# Side-chain replacements in a nanobody directed at a PemK/MazF family toxin

The surface covered by the modelled binder consisted mainly of β-strands and their adjoining loops, where aliphatic and aromatic side chains lay among acidic and basic ones. It belonged to a PemK/MazF family toxin from a type II toxin-antitoxin system of Euryarchaeota. All structures and effects described here came from computational prediction, and none was measured.

Target sequence: MPMGRYVSGDVVLASVRIGGTGEWKVRPAVVVTAGENGSLLVCPVSSKPPSDTPSVPLSIDDFARGGLDLFQESYVLTAYPFTVRPAGVVAKKGSLLPETVAAIRGAVPAAHQPRERRSRRRR

Starting nanobody (VHH) sequence: QVQLQESGGGLVQPGGSLRLSCAASGSISSIYDVGWYRQAPGKQREPVAISSSDGSLKYAEPVKGRFTISRDNAQNKVYLQMNSLKPEDTAVYYCWLFDGRTWHDSWGQGTQVTVSS

Backbone model:
């Protein structure tokens, strides 16, 4: 793979055309799920909190690796995840701690998440 | 805010070479990610070559082995050496910079590269 592997919790820069508007944007994004066919479900990261949708605040303390140049307020926009292909990933900026990944995934609407777990009781 | 200006585009025969330069206005001593994108007529703008702030280099599959990105932080310049050019490389080429501290990107105005006999 020319761009390397991506896993849940990676923070990337992605080149995307959001909503089919025709305008390119390069956006920081968190990988929520790496699909079996290589496609990535991601949440964009913004420097401004949304006023009317869920987000998860992100700081340098949430990174297991990298994120060295991030510092202003950052917010993972969990309400509207989108799909990118690995070819659309421009750079990998770091990876998040597992507890931060869990918080982000818990804030993504269930309709966008890959699948339920089954066959196992919760305790 | 960093402004970017490309140069070095033009008309070249298949198999030929060009070197694109990108001059940044103001200091880029703290450059994080820089690179080149291209947009062919009727197609989406796509990444071509990226020099990431961590020192890694990435190339789009169609250009691997033919294109080389480099940068000169002392002179605030980014280069793209393009060898073995093909008609499929015909596009407007854009210099790009991303500042990870501000989450701001900057784009040049573009330089036309045409590969045709």
């Amino acid at each position: 793979m020319p761009m390397g592997r991506y896993v849940s919790g990676d923070v990337v820069l992605a080149s995307v055309r959001i909503g089919g508007t025709g305008e390119w944007k390069v956006r920081p994004a968190v990988v929520v799920t790496a699909g079996e066919n290589g496609s990535l479900l991601v949440c964009p990261v913004s420097s401004k909190p949304p006023s009317d949708t869920p987000s998860v605040p992100l700081s340098i303390d949430d990174f297991a690796r990298g994120g060295l140049d991030l510092f202003q307020e950052s917010y993972v926009l969990t309400a509207y995840p989108f799909t990118v292909r690995p070819a659309g990933v421009v750079a990998k900026k770091g990876s998040l701690l597992p507890e931060t990944v869990a918080a982000i995934r818990g804030a993504v609407p269930a309709a966008h998440q890959p699948r339920e777990r089954r066959s196992r009781r919760r305790r | 805010q960093v402004q970017l200006q490309e140069s070095g585009g033009g008309l070249v025969q298949p198999g030929g070479s060009l070197r694109l330069s990108c001059a940044a206005s103001g200091s880029i001593s703290s450059i994080y990610d820089v690179g080149w994108y291209r947009q062919a007529p009727g197609k989406q703008r796509e990444p071509v070559a990226i020099s990431s702030s961590d020192g890694s280099l990435k190339y789009a599959e169609p250009v691997k082995g033919r294109f080389t990105i480099s940068r000169d932080n002392a002179q605030n310049k980014v280069y793209l050496q393009m060898n073995s050019l093909k008609p499929e490389d015909t596009a407007v080429y854009y210099c790009w910079l991303f500042d990870g501290r501000t989450w701001h990107d900057s784009w040049g105005q573009g330089t036309q590269v045409t590969v045709s006999s």

Residues were numbered sequentially along each chain, not by an antibody scheme. Each variant was made from, and compared with, the current lead. Initially this was the starting design, which could not be placed reliably on the target.

## D33N/F98W

For D33N/F98W, the predicted outcome was a loss of affinity. The replacements removed a negative charge from CDR1 and enlarged an aromatic side chain in CDR3. With neither design reliably positioned, contacts offered no explanation.

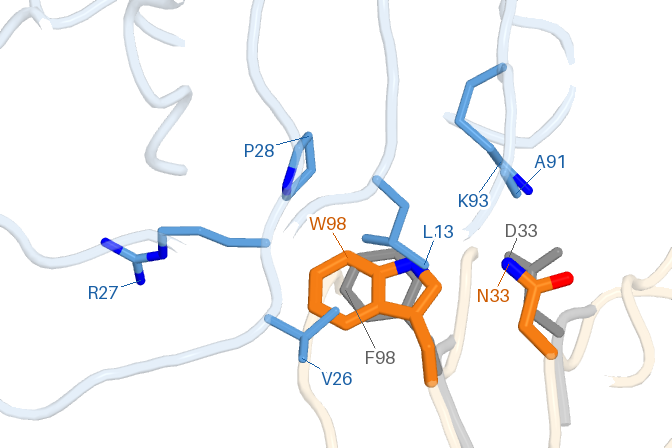
D33N/F98W near target Leu13, Pro28 and Lys93, with old side chains in gray, new ones in orange and target residues in blue. Dashes in these pictures mark polar contacts in a single prediction; the description keeps to bonds found in a majority of the models.

## F98W/G100L

Predicted binding of the F98W/G100L variant was impaired. Both replacements added bulk to CDR3, and one removed a flexible glycine, but the binding geometry remained uncertain.

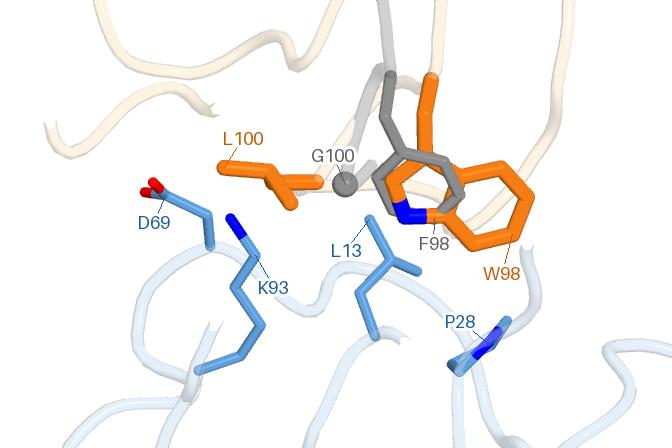
F98W/G100L with target Leu13, Pro28, Asp69 and Lys93.

## F98I

The binder bearing F98I was expected to hold the target less well than the current lead. Exchanging the ring for a β-branched aliphatic side chain produced no dependable placement, and the starting design was retained.

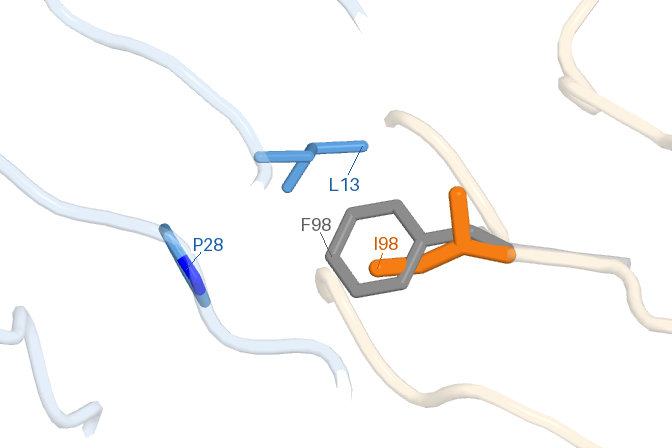
F98I beside target Leu13 and Pro28.

## K58R/F98M

Following K58R/F98M, computed affinity increased greatly. A well-defined complex emerged, in which Arg58 of CDR2 lay against target Val90 and Met98 against target Pro28. Flexible, unbranched methionine may have fitted where rings and a branched chain did not, although this pair alone could not apportion the gain. Both replacements were carried forward.

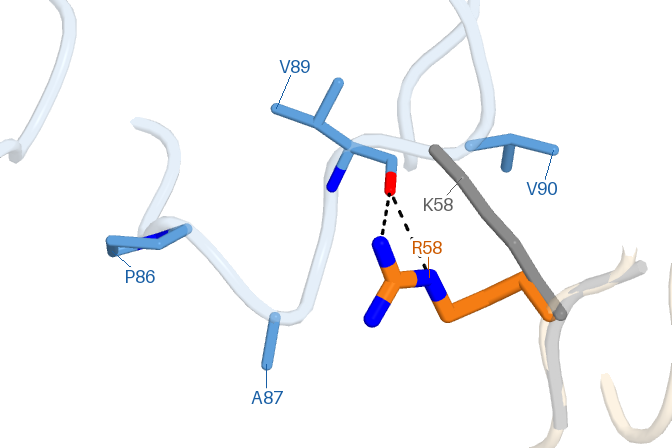
K58R near target Ala87, Val89 and Val90, with the old binder laid onto the new pose.

## H104S

Introducing H104S gave tighter predicted binding. Histidine and serine at this CDR3 position both merely grazed target Ser47, but binder Arg101 gained a main-chain hydrogen bond with target Gln72. The benefit may therefore have come indirectly, through an adjustment of the loop. This variant became the current lead.

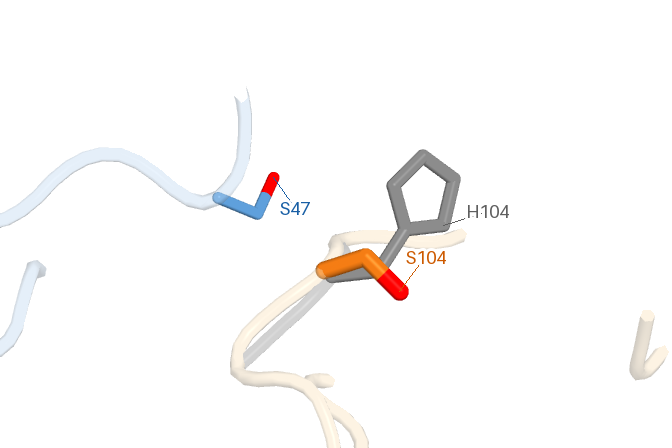
H104S beside target Ser47.

## I31K/R101D

For I31K/R101D, the prediction was a large loss of affinity. Ile31 of CDR1 had rested against target Asp69, whereas lysine found no stable partner. In CDR3, Arg101 had contacted target Phe71 and formed main-chain hydrogen bonds with Phe71 and Gln72. Aspartate lost these and sat near target Asp69, suggesting charge repulsion. A new hydrogen bond from binder Arg58 to the backbone of target Gly88 did not compensate.

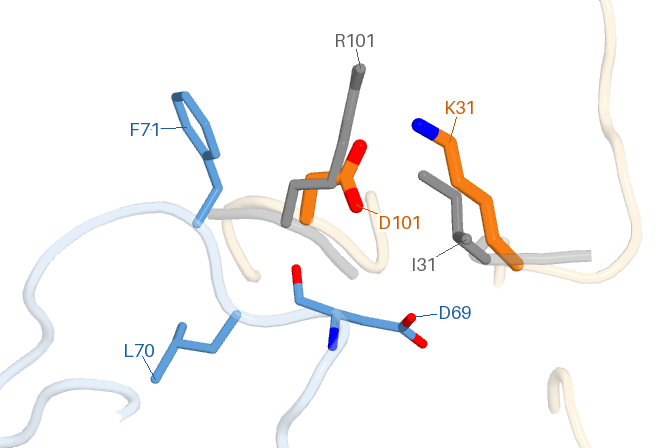
I31K/R101D with target Asp69, Leu70 and Phe71.

## I31P/D54G/G100K

Modelled binding of the I31P/D54G/G100K variant was severely impaired. In the current lead, Ile31 met target Asp69, Asp54 of CDR2 skimmed target Ala91 and Lys92, and Gly100 lightly touched target Asp69 and Leu70. Altered backbone flexibility in all three loops may have mattered, but the variant's placement was too uncertain to tell.

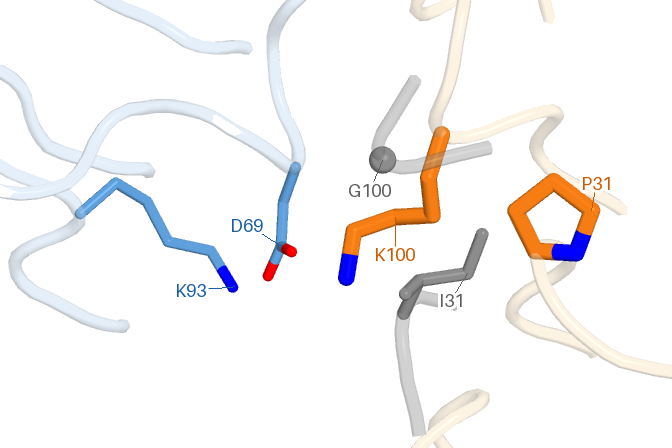
I31P and G100K with target Asp69 and Lys93.

## S53N/R58Q/T102V

The binder bearing S53N/R58Q/T102V was predicted to hold the target far less well. Ser53 of CDR2 had hydrogen-bonded to target Lys93, and Thr102 of CDR3 had leaned on target Gln72; neither successor kept a stable contact. Arg58 had bonded to the backbone of target Ala87 and covered Gly88 and Val90, whereas glutamine met target Phe71. Binder Ile50, Arg101 and Trp103 also lost contacts, suggesting that the whole nanobody had shifted.

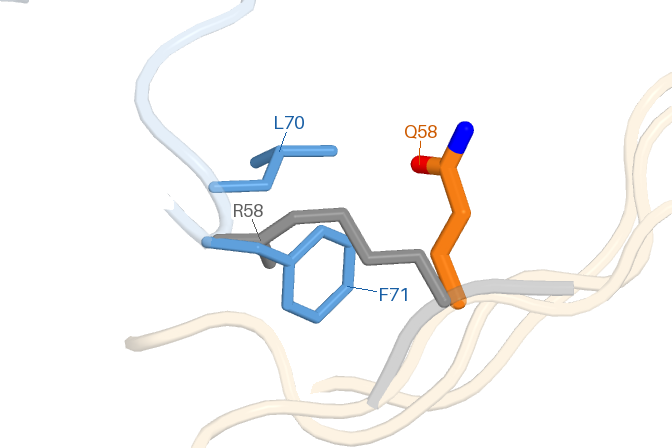
R58Q near target Leu70 and Phe71, with the old binder laid onto the new pose.

## R101V

Following R101V, computed affinity decreased sharply. Valine still touched target Phe71 but lacked the main-chain hydrogen bonds to Phe71 and Gln72, and binder Trp103 separated from target Leu58 and Ser74. The replacement thus appeared to disturb CDR3 beyond its own position.

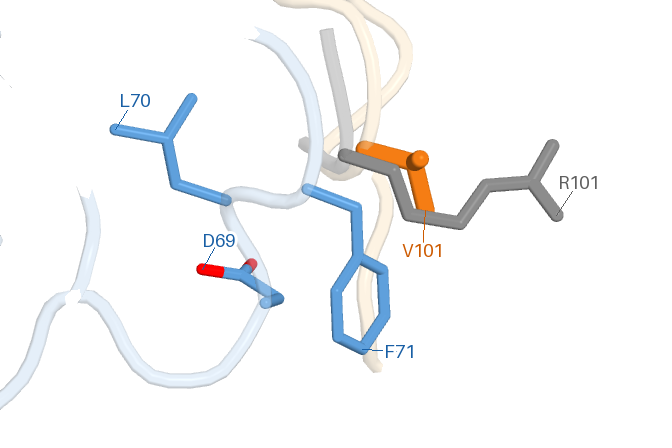
R101V with target Asp69, Leu70 and Phe71.

## G100P

Introducing G100P gave much looser predicted binding. Both residues only brushed target Asp69 and Leu70, so contacts did not explain the loss. Proline restricts backbone rotation and lacks an amide hydrogen, either of which may have been unsuitable in this loop.

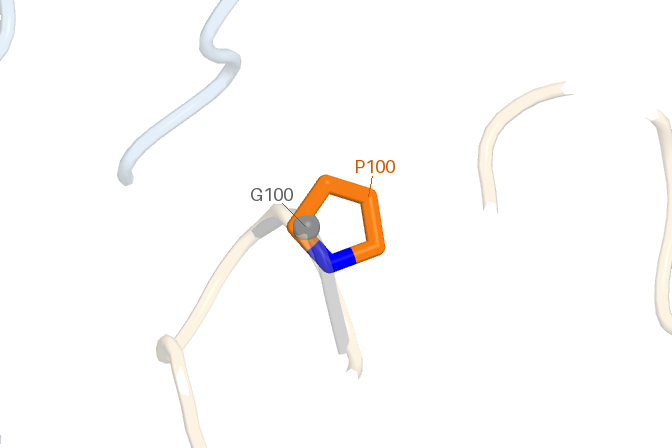
G100P, with no target residue close enough to be drawn.

## I31R/D33L/M98W

For I31R/D33L/M98W, a large loss of affinity was predicted. Previously, Ile31 had contacted target Asp69, Met98 had contacted target Pro28, and Asp33 had rested on target Leu13 while forming a salt bridge with Lys93. Leucine could not supply that charge, and tryptophan may have been too bulky, but no reliable complex was obtained to distinguish these causes.

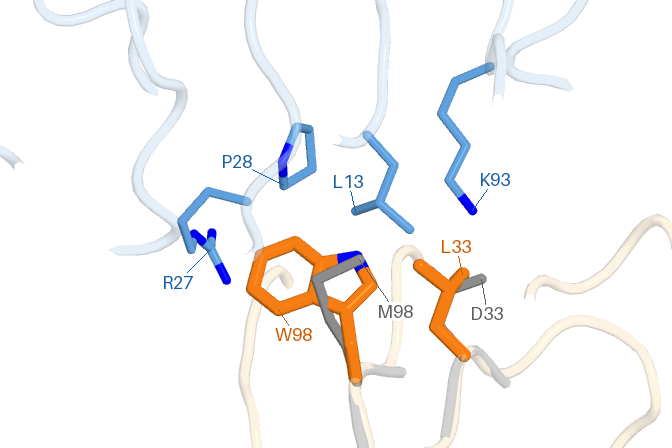
D33L and M98W near target Leu13, Pro28 and Lys93, with the variant laid onto the earlier pose.

## S52R/D54E/R58P

Predicted binding of the S52R/D54E/R58P variant was greatly impaired. Within CDR2, Ser52 had lightly touched target Leu13, Val90 and Ala91, and Asp54 had bordered target Ala91 and Lys92. Longer side chains may have crowded this surface, while proline could not donate arginine's hydrogen bond to target Ala87. The variant's orientation was unresolved, leaving both explanations tentative.

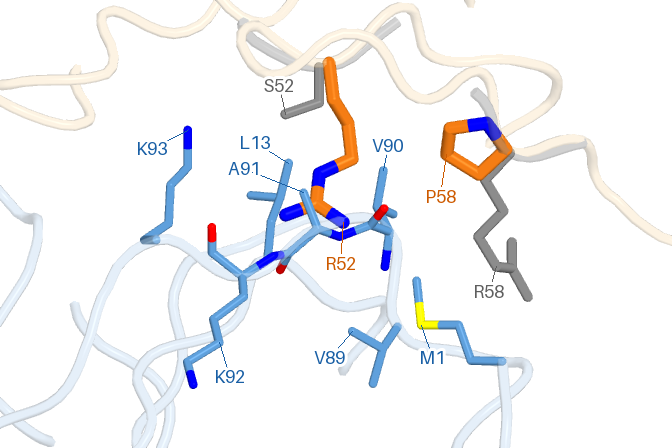
S52R and R58P near target Leu13, Val90 and Ala91, with the variant laid onto the earlier pose.

## M98V/W103V

The binder bearing M98V/W103V was expected to adhere far less well than the current lead. Trp103 of CDR3 had made a backbone hydrogen bond to target Arg27 and nestled among target Pro28, Val45, Leu58, Phe63, Leu70 and Ser74. Valine was probably too small for this largely hydrophobic pocket. However, Met98, which also contacted target Pro28, was shortened simultaneously, and the variant could not be positioned with confidence.

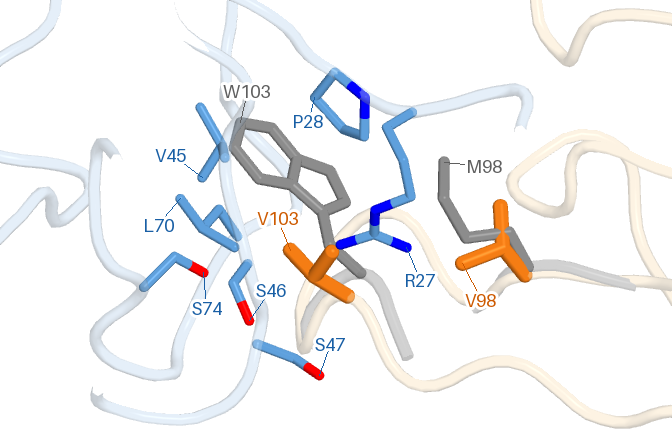
M98V/W103V near target Pro28, Val45, Leu70 and Ser74, with the variant laid onto the earlier pose.

## R58K

Following R58K, computed affinity decreased. The restored lysine still met target Val90, but lacked the hydrogen bond to Ala87 and the contact with Gly88. Arginine's broad guanidinium group apparently engaged more of this patch, implying that it had contributed to the earlier gain from K58R/F98M.

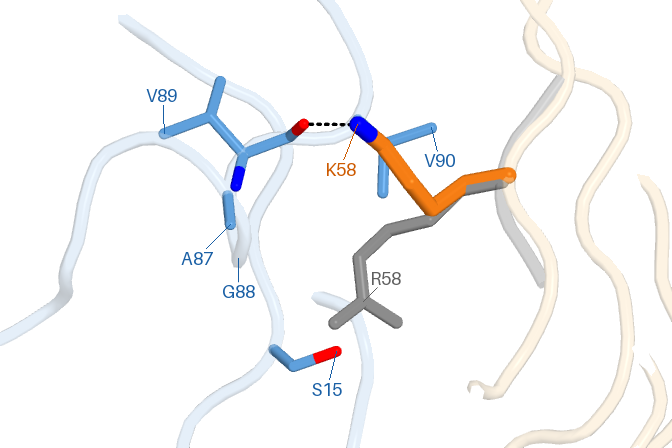
R58K with target Ala87, Gly88 and Val90.

## R101I

Introducing R101I gave much weaker predicted binding. Arginine had engaged target Phe71 and Gln72, whereas the isoleucine variant had no trustworthy placement. As with valine, a branched hydrophobic side chain seemed a poor substitute.

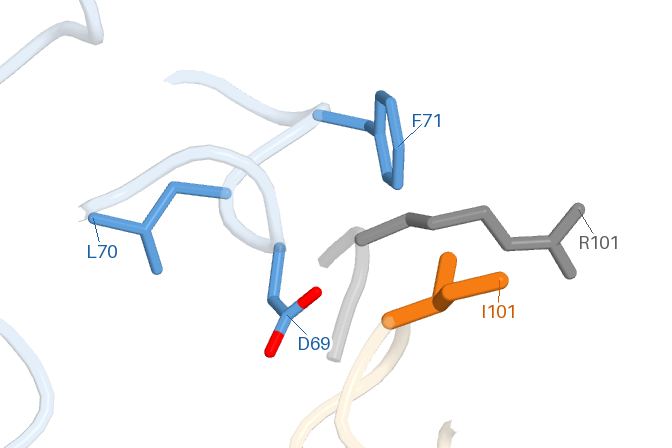
R101I with target Asp69, Leu70 and Phe71.

## R101Q

For R101Q, the predicted outcome was a large loss of affinity. Glutamine preserved both main-chain hydrogen bonds and the packing against target Phe71, although binder Arg58 lost contact with target Gly88, and binder Trp103 with target Ser74. Those hydrogen bonds were evidently insufficient. A preference for a long, positive side chain near target Asp69 would fit every replacement tried here.

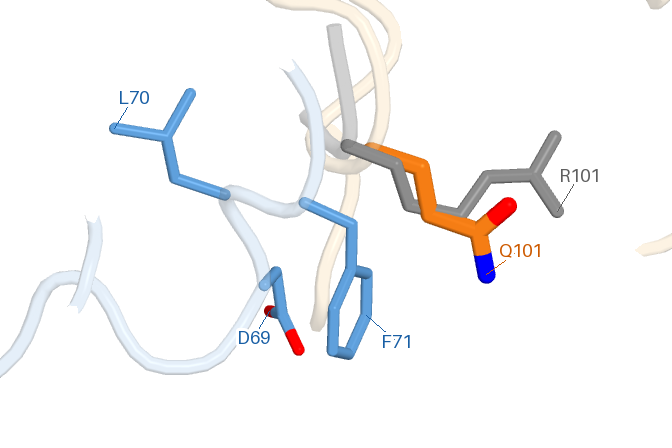
R101Q with target Asp69, Leu70 and Phe71.

## R58L/G100D/S104R

Modelled binding of the R58L/G100D/S104R variant was improved. Binder Leu58 gave up the hydrogen bond to target Ala87 but spread across Gly88, Val89 and Val90, a nonpolar patch suited to leucine. Asp100 formed a salt bridge with target Lys93, where glycine had offered only glancing contacts elsewhere. Arg104 met target Ser47 more fully than serine had, though near the like charge of target Lys48, and binder Arg101 lost its bond to target Gln72. The three replacements were retained together, their individual contributions unknown.

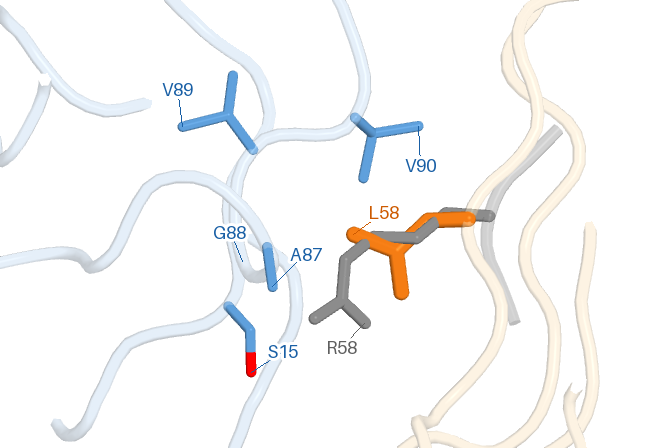
R58L with target Ala87, Gly88, Val89 and Val90.

## K58L/F98M/G100D/H104R: the accumulated replacements

This last variant was the best overall, with a confidently modelled interface and far stronger predicted binding than the starting design.

Final sequence: QVQLQESGGGLVQPGGSLRLSCAASGSISSIYDVGWYRQAPGKQREPVAISSSDGSLLYAEPVKGRFTISRDNAQNKVYLQMNSLKPEDTAVYYCWLMDDRTWRDSWGQGTQVTVSS

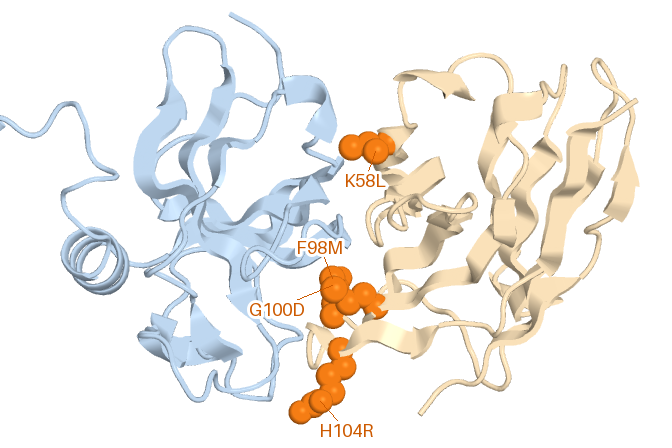
The final complex, with the target in pale blue, the binder in pale orange and side chains differing from the start as orange spheres.

The predictions favored an interface centred on CDR3: a large aromatic residue at binder position 103 in the hydrophobic pocket, methionine at 98 against target Pro28, and arginine at 101 against target Asp69 and Phe71. Position 58 was suited by arginine or, in combination, leucine, both covering target Gly88 and Val90. Target Lys93 was met by binder Asp33, Asp100 and Ser53, suggesting a preference for acidic and hydrogen-bonding partners. Further support, never tested by replacement, came from binder Tyr37, Pro47, Ile50 and Trp96 around target Val26, and from salt bridges joining binder Arg45 and Asp105 to target Glu23 and Arg27, respectively.

The clearest things to avoid, according to the predictions, were proline at binder position 100, valine, isoleucine or glutamine at 101, isoleucine at 98 and lysine at 58. Combined replacements also argued, less directly, against tryptophan at 98, a negative charge at 101, a small residue at 103, and the removal of Ile31 or Asp33.